# A 64-residue minibinder on an archaeal glutamine amidotransferase

The target is a glutamine amidotransferase from an unclassified Cenarchaeum, possibly one domain of the full protein. Enzymes of this family release ammonia from glutamine for use in biosynthesis.

Target sequence: MILSVDNGSRYTDRLLDYLCTLNVNFETQQPPKVDTDKLHVYSSFILSGRRSNNNHTNRINSQIIHFAITHNRPLLGICYGAEMLALTMGGTIRRMQQPVYGDIQVQVTQNNPLCMHDISVFESHSYEISTIPPPLTSVGSSATCHNEIIRYGDTMVFGVQFHPEMSPDGLSLIEQFLVVEQF

Starting binder sequence: GRILNIAIDTREERERTGYTATEVGVIVVFDLAEAVERAGFDVLAIRPVYRDGNATVYARVRER

Structure prediction before any mutation:
Amino acid sequence: MILSVDNGSRYTDRLLDYLCTLNVNFETQQPPKVDTDKLHVYSSFILSGRRSNNNHTNRINSQIIHFAITHNRPLLGICYGAEMLALTMGGTIRRMQQPVYGDIQVQVTQNNPLCMHDISVFESHSYEISTIPPPLTSVGSSATCHNEIIRYGDTMVFGVQFHPEMSPDGLSLIEQFLVVEQF
Amino acid sequence: GRILNIAIDTREERERTGYTATEVGVIVVFDLAEAVERAGFDVLAIRPVYRDGNATVYARVRER
């Protein structure tokens, strides 16, 4: 069963509607209701974006990221969720000189099982992931942001700075995340 | 603008709250980023660094 964590993203309804069309087994929880002692019941995790800073939300998302990495569970961090993946693993974020809003082209810069060709996706963010330490790597970039897609080692733990729920290519990326087999 | 480096040791906050180093480190990053911006600085880079059961948060900022 997938846990989709609703951190208060403006785009949550688009994500949940898509998961319903794929007929996947998922549960949606907001951070105050997440029981971190029972994360083992989920096979994979999706962390949504957010609208405002909340310390409890930050703690829960960081704990889920640690759990997923430690127990080799797939995780997709979206926008804020990608920034949390980077920060949790020792990376940095920075304020962009100009916020990004709208459709952008993301180029695949390293072969990976999530995204195998260049895509057009929707972005809405004012911060970006600026540095990432090993074993985090950048596997996709754009003209404005080097770390559009980050991956932890050879795992299915990924972060995307864009909102994949808001475009056809992004929806295909979500589906790919849900169906990728791991050895 | 002027460039400053800010480092905050999270040990005291971790001991006060009982939170892990990771939990305090991430919380302080976002709280510090917001405080710095409210004070008229731009965040150029901010991160926690985890070492020996502790987190230290480093921010490099530029005065507007």

The structures here are computer models, and every effect on binding is a computed estimate, not a laboratory measurement.

The site on the target combines two helical stretches, one with Asn55, Asn58, Arg59, Ser62 and Gln63 and the other with Tyr80, Glu83, Met84, Leu87, Thr88 and Met89, with strand residues Thr92 to Arg95 and Tyr127. Loop residues Arg50, Asn53, Gly90 and Gly91 complete it. It is a mixed surface: greasy around Met84, Leu87 and Ile93, polar at the asparagines, and positively charged at the arginines.

The binder meets it with a helix and a strand. On the helix, Phe30 sits among target Arg50, Asn53, Tyr80, Met84, Leu87 and Ile93, while Glu37 reaches target Arg95 and Tyr127. On the strand, the backbones of Val43 and Ile46 hydrogen-bond with those of target Arg95 and Ile93. Each mutant below is compared with the baseline, the best design up to that point.

1. The first mutant carries glutamate 34 to arginine, on the binder's helix. The modelled interaction gets weaker, and the baseline stays. Glu34 only grazes target Asn53, and the arginine that replaces it has no reliably modelled position. Little contact is lost, so the contacts explain the result poorly; a possible factor is the added positive charge on a site already rich in arginines.

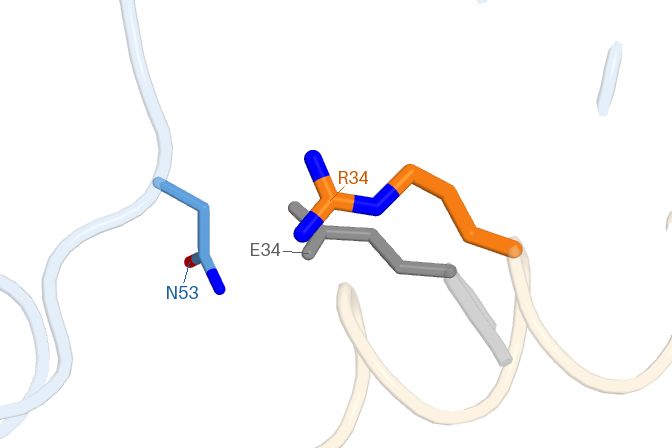
Glutamate 34 to arginine beside target Asn53, with the old side chain in gray, the new one in orange and the target residue in blue. In every panel, a dashed line is a polar contact in that particular model; the text goes by what most predictions agree on, which may be fewer bonds.

2. Further along the same helix, the swap is glutamate 37 to phenylalanine. It brings a predicted loss, so the starting design remains the baseline. Glu37 forms a salt bridge with target Arg95 and a hydrogen bond to target Tyr127, and also lies against that tyrosine. Phenylalanine could still offer an aromatic surface, but it has neither charge nor hydrogen-bonding group, which probably accounts for the result. Its placement in the model is uncertain.

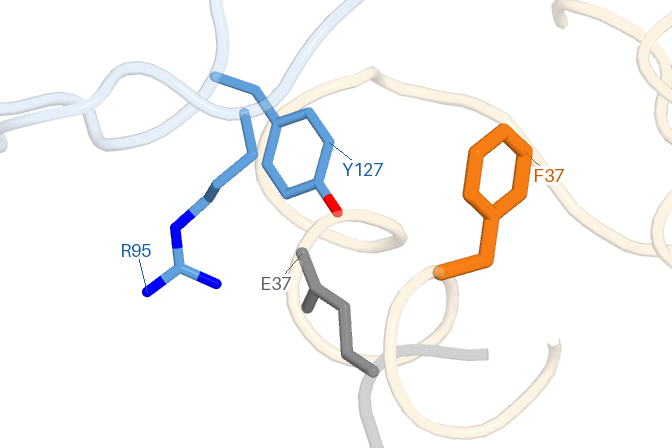
Glutamate 37 to phenylalanine, laid onto the earlier design's pose, with target Arg95 and Tyr127.

3. Next comes valine 29 to phenylalanine, a greasy residue exchanged for a larger greasy one. Predicted binding weakens again, and the swap is not kept. Val29 rests against target Leu87 from the middle of the helix. The new ring keeps the hydrophobic character, yet the model cannot settle it in place. Size is the likely problem: the space that takes valine may not take phenylalanine.

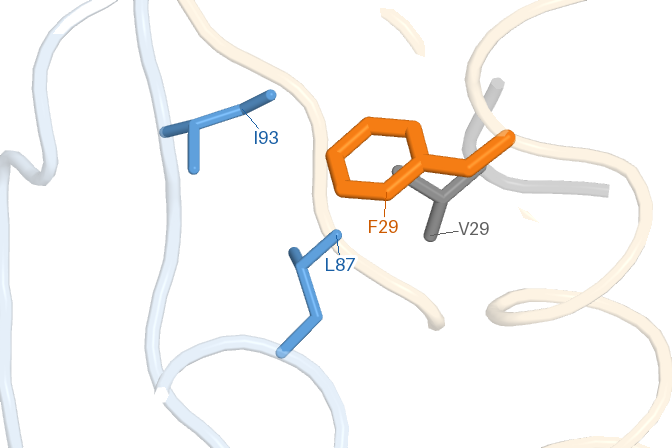
Valine 29 to phenylalanine, with target Leu87 and Ile93.

4. Isoleucine 27 to threonine makes a helix residue smaller and more polar. Here the modelled interaction gets stronger, and Thr27 joins the baseline. Ile27 touches target Asn55; Thr27 touches both Asn55 and Arg59, and its backbone hydrogen-bonds to Asn55. Nearby, Val26 gains contact with target Asn58, although Val29 loses Leu87 and Phe30 loses Tyr80. A plausible reason is that threonine's polar side chain suits these polar neighbors better than isoleucine's.

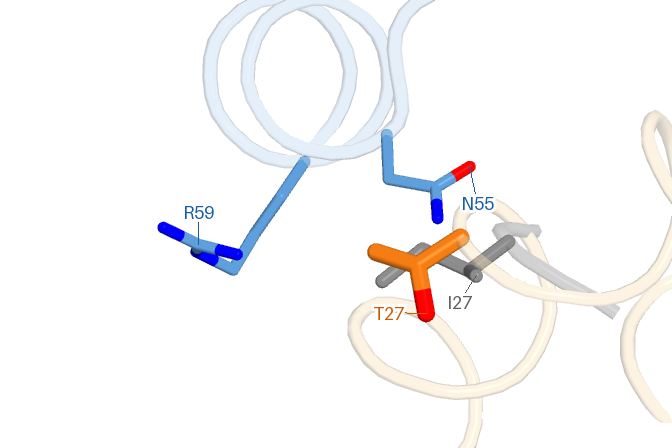
Isoleucine 27 to threonine, with target Asn55 and Arg59.

5. This mutant combines two swaps, aspartate 31 to glutamine on the helix and valine 43 to glutamate on the strand. The predicted loss is large, and neither is carried forward. In the baseline, Asp31 hydrogen-bonds to target Asn53 and Asn55, while Val43 pairs with target Arg95 through its backbone and lies against target Tyr127. Neither replacement has a dependable position in the model. The longer glutamine may fit the asparagines poorly, and the charged glutamate may suit Tyr127 less than valine does, but the pair cannot show which swap does the damage.

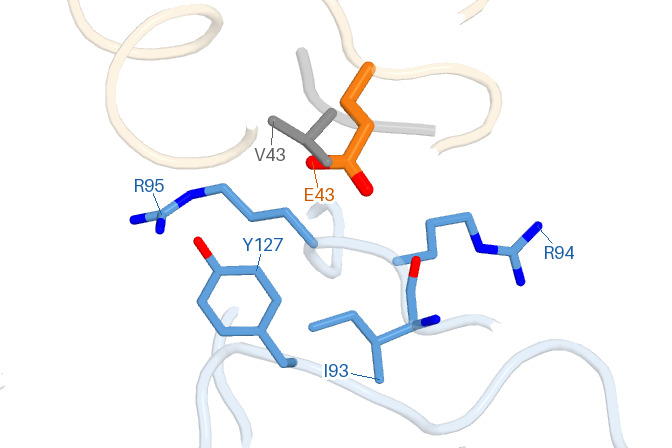
Valine 43 to glutamate, with target Ile93, Arg94, Arg95 and Tyr127.

6. Another pair follows: tyrosine 19 to aspartate, in a loop, and aspartate 31 to asparagine, on the helix. Together they make the modelled interaction much stronger, and both enter the baseline. Tyr19 already lies against target Arg59; Asp19 stays there and adds a salt bridge. Asn31 keeps the hydrogen bonds to target Asn53 and Asn55 that Asp31 makes. The new pairing of opposite charges is the clearest candidate for the gain, but the two swaps are never tested apart, so the credit remains shared.

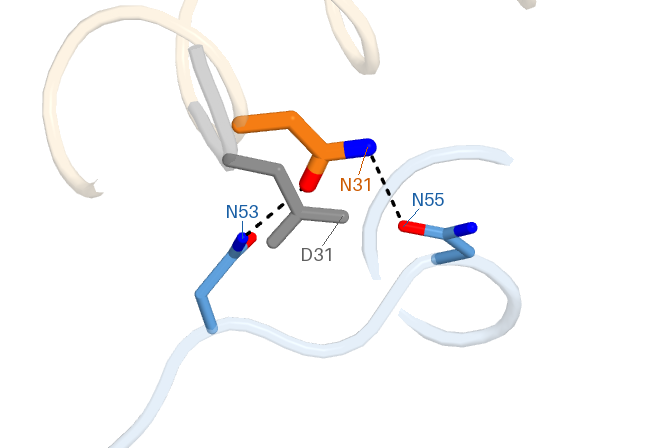
Aspartate 31 to asparagine, with target Asn53 and Asn55.

7. On the helix, glutamate 23 to arginine reverses a charge. The result is a large predicted loss, and Glu23 stays. Both side chains lie against target Arg59 and Gln63, but only glutamate hydrogen-bonds to Gln63. Elsewhere, Tyr50 loses its hydrogen bond to the backbone of target Leu87, while Glu13 gains a salt bridge with Arg59. That gain does not make up for the rest. Replacing a negative charge with a positive one beside Arg59 is a likely cause.

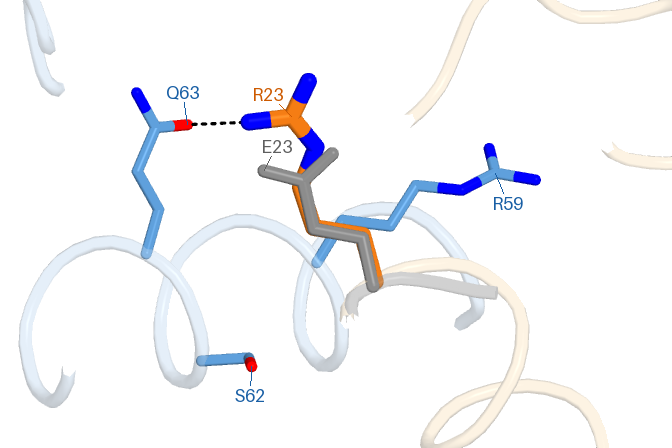
Glutamate 23 to arginine, with target Arg59, Ser62 and Gln63.

8. Leucine 44 to glutamate puts a charge on the binder's strand. It gives a predicted gain, and Glu44 becomes part of the baseline. The direct contacts hardly explain this, since leucine and glutamate alike only skim target Arg94. Around them, Pro48 gains target Gly90, Tyr50 gains target Thr88, and binder Arg64 no longer crowds the like charge of target Arg95. A negative charge near the target's Arg94 and Arg95 may help at a distance, though no salt bridge is seen.

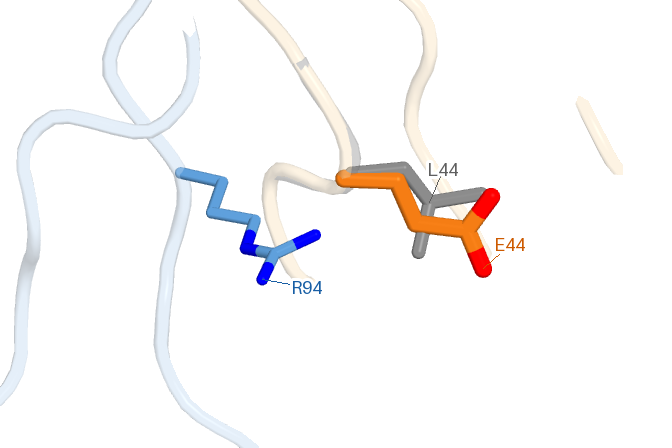
Leucine 44 to glutamate, with target Arg94.

9. The swap is isoleucine 46 to tyrosine, also on the strand. Predicted binding falls sharply, so isoleucine remains. Ile46 does two jobs: its backbone hydrogen-bonds with that of target Ile93, and its side chain covers the same residue. The tyrosine finds no trustworthy placement. It is considerably larger than isoleucine, and its bulk may be hard to fit where the two strands run so close together.

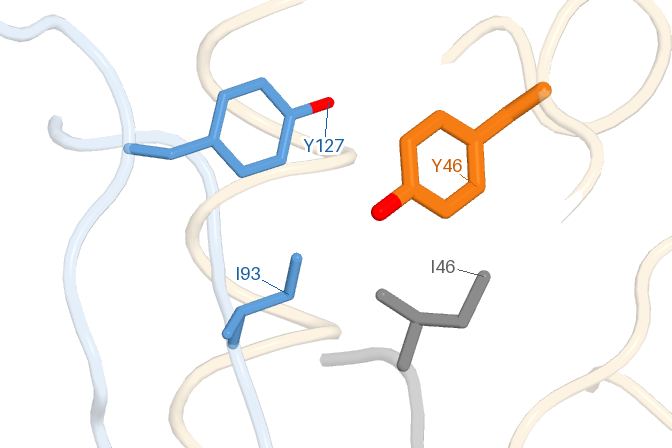
Isoleucine 46 to tyrosine, laid onto the earlier design's pose, with target Ile93 and Tyr127.

10. Asparagine 31 to tyrosine revisits the helix position facing the target's asparagines. The modelled interaction becomes far weaker, and the baseline is unchanged. Asn31 hydrogen-bonds to target Asn53 and Asn55; Tyr31 makes neither bond and merely brushes Asn53. Pro48 also loses its contact with target Gly90. Tyrosine can hydrogen-bond in principle, so its size, more than its polarity, is the probable obstacle.

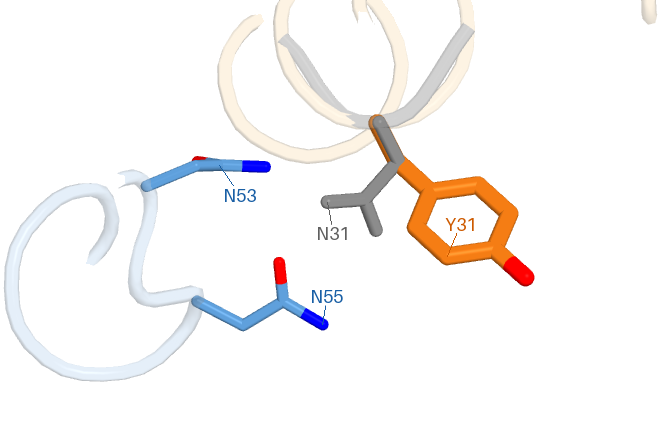
Asparagine 31 to tyrosine, with target Asn53 and Asn55.

11. Isoleucine 46 to glutamate returns to the strand, this time with a charge in place of a greasy side chain. A large predicted loss follows, and the swap is dropped. What is at stake is the same: backbone pairing with target Ile93 and greasy contact with its side chain. The glutamate's position cannot be modelled with confidence. A charged group is a poor partner for isoleucine, which is the simplest explanation.

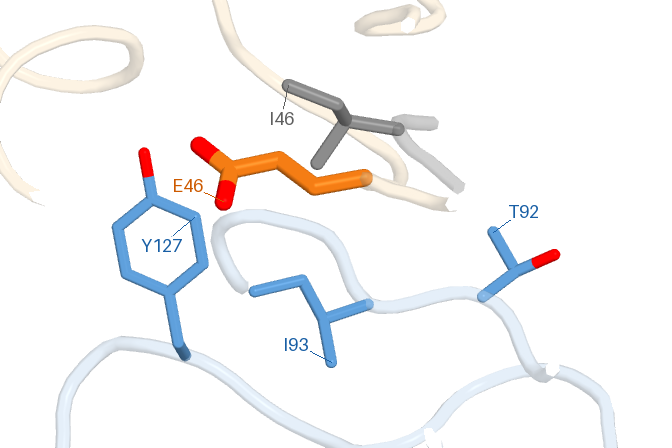
Isoleucine 46 to glutamate, laid onto the earlier design's pose, with target Thr92, Ile93 and Tyr127.

12. Two swaps are made together, glutamate 23 to lysine and tyrosine 50 to alanine. Much weaker binding is predicted, and the baseline keeps both original residues. Lys23 leaves target Arg59 and Gln63 for target His66. Ala50 has no lasting contact, whereas Tyr50 hydrogen-bonds to the backbone of target Leu87 and lies against target Thr88 and Gly90. Alanine is too small to replace that reach, and lysine, like the arginine tried earlier, removes a negative charge near Arg59. How the loss divides between them is unknown.

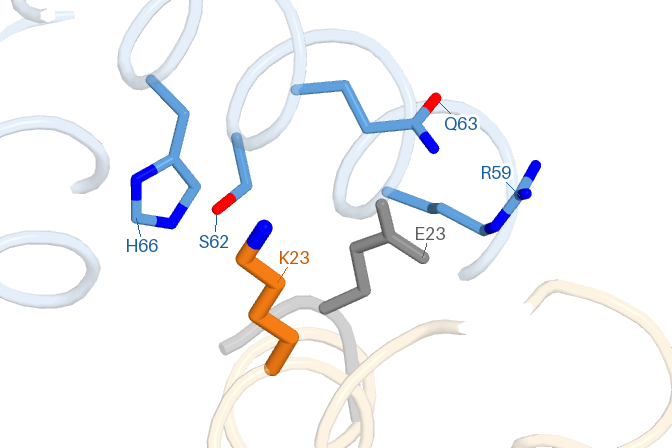
Glutamate 23 to lysine, with target Arg59, Ser62, Gln63 and His66.

13. With glutamate 23 to tyrosine, the same helix position receives an uncharged aromatic ring. Once more the predicted loss is large, and glutamate stays. The baseline's contacts with target Arg59 and Gln63, including the hydrogen bond to Gln63, have no confident replacement. Unlike arginine or lysine, tyrosine adds no positive charge, so repulsion cannot be the whole story at this position; losing the negative charge beside Arg59 fits all three.

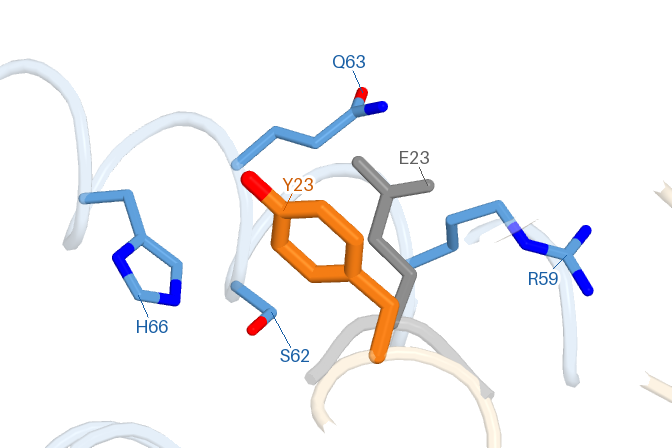
Glutamate 23 to tyrosine, with target Arg59, Ser62, Gln63 and His66.

14. Glutamate 44 to lysine reverses the charge at a strand position changed earlier. The modelled interaction gets much weaker, so Glu44 is retained. Glutamate barely meets target Arg94, and lysine has no well-defined position, so lost contact alone says little. Charge offers a reasonable explanation: lysine brings a positive group toward a target surface that already carries Arg94 and Arg95.

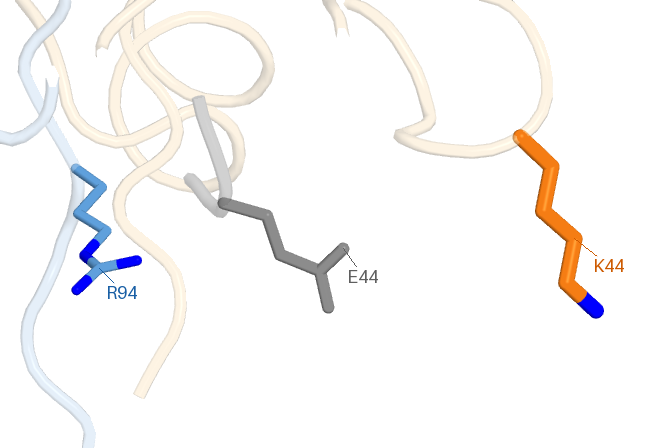
Glutamate 44 to lysine, laid onto the earlier design's pose, with target Arg94.

15. Near the end of the contacting strand, the swap is proline 48 to isoleucine. It produces a predicted loss, smaller than those just before it, and proline remains. Pro48 lies against target Leu87 and Gly90; Ile48 keeps only Leu87. Tyr50 also loses its hydrogen bond to the Leu87 backbone and its contact with target Thr88. Both residues are greasy, so the difference may lie in shape, with the compact proline better suited to the space beside Gly90.

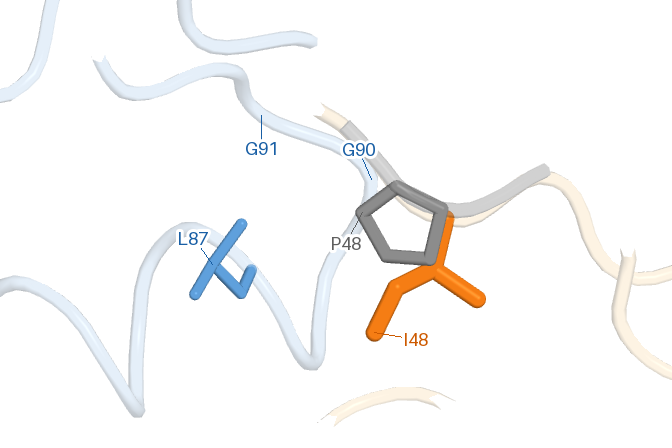
Proline 48 to isoleucine, with target Leu87, Gly90 and Gly91.

16. Tyrosine 50 to histidine exchanges one ring for a smaller one. Predicted binding drops steeply, and the baseline stands. His50 keeps no steady contact with the target, giving up the hydrogen bond to the Leu87 backbone and the packing on Thr88 and Gly90. Pro48 loses Leu87 and Gly90 as well, and binder Arg64 again comes close to target Arg95. Histidine can hydrogen-bond, so its shorter reach is the likelier weakness.

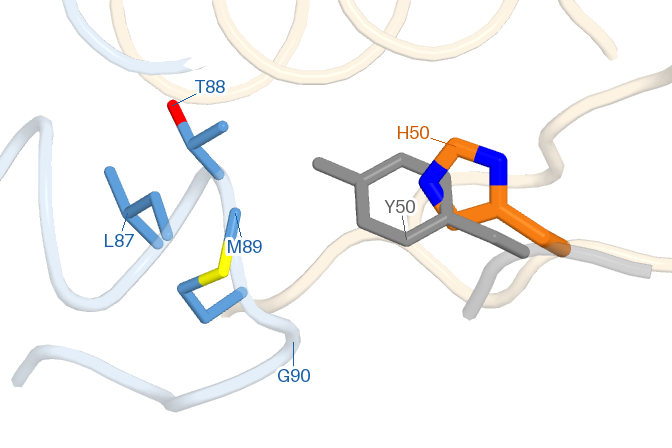
Tyrosine 50 to histidine, with target Leu87, Thr88, Met89 and Gly90.

The best design overall is therefore the baseline left by the eighth mutant. It carries Asp19, Thr27, Asn31 and Glu44, and its predicted binding is far stronger than the starting design's.

Final binder sequence: GRILNIAIDTREERERTGDTATEVGVTVVFNLAEAVERAGFDVEAIRPVYRDGNATVYARVRER

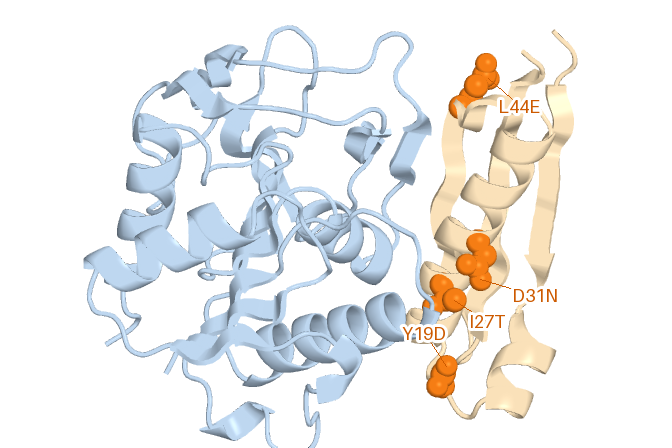
The whole final complex, with the target in pale blue, the binder in pale orange and the side chains that differ from the start as orange spheres.

The predictions favor a binder that answers this target's arginines with acids. Glu37 pairs with target Arg95, and Glu23 belongs beside Arg59 and Gln63, where arginine and tyrosine each fail alone and lysine fails alongside a second swap. Glu44 is preferred to leucine and lysine despite its faint contact. Asp19 looks useful against Arg59, although its gain is shared with Asn31. Added positive charge is best avoided at positions 23, 34 and 44.

Opposite target Asn53 and Asn55, position 31 favors a compact polar side chain: asparagine works, tyrosine does not, and glutamine is doubtful because it was tried only in a pair. Threonine suits position 27 better than isoleucine.

The greasy contacts call for a close fit. Position 29 favors valine over phenylalanine against Leu87, and position 46 favors isoleucine over both tyrosine and glutamate against Ile93. Val43 is worth keeping, though the evidence comes from a double swap. At the strand's far end, Pro48 and Tyr50 appear to work together over Leu87 and Gly90, and position 50 needs tyrosine's full reach. Phe30, at the center of the greasy patch, was never varied, so its importance is inferred from its contacts alone.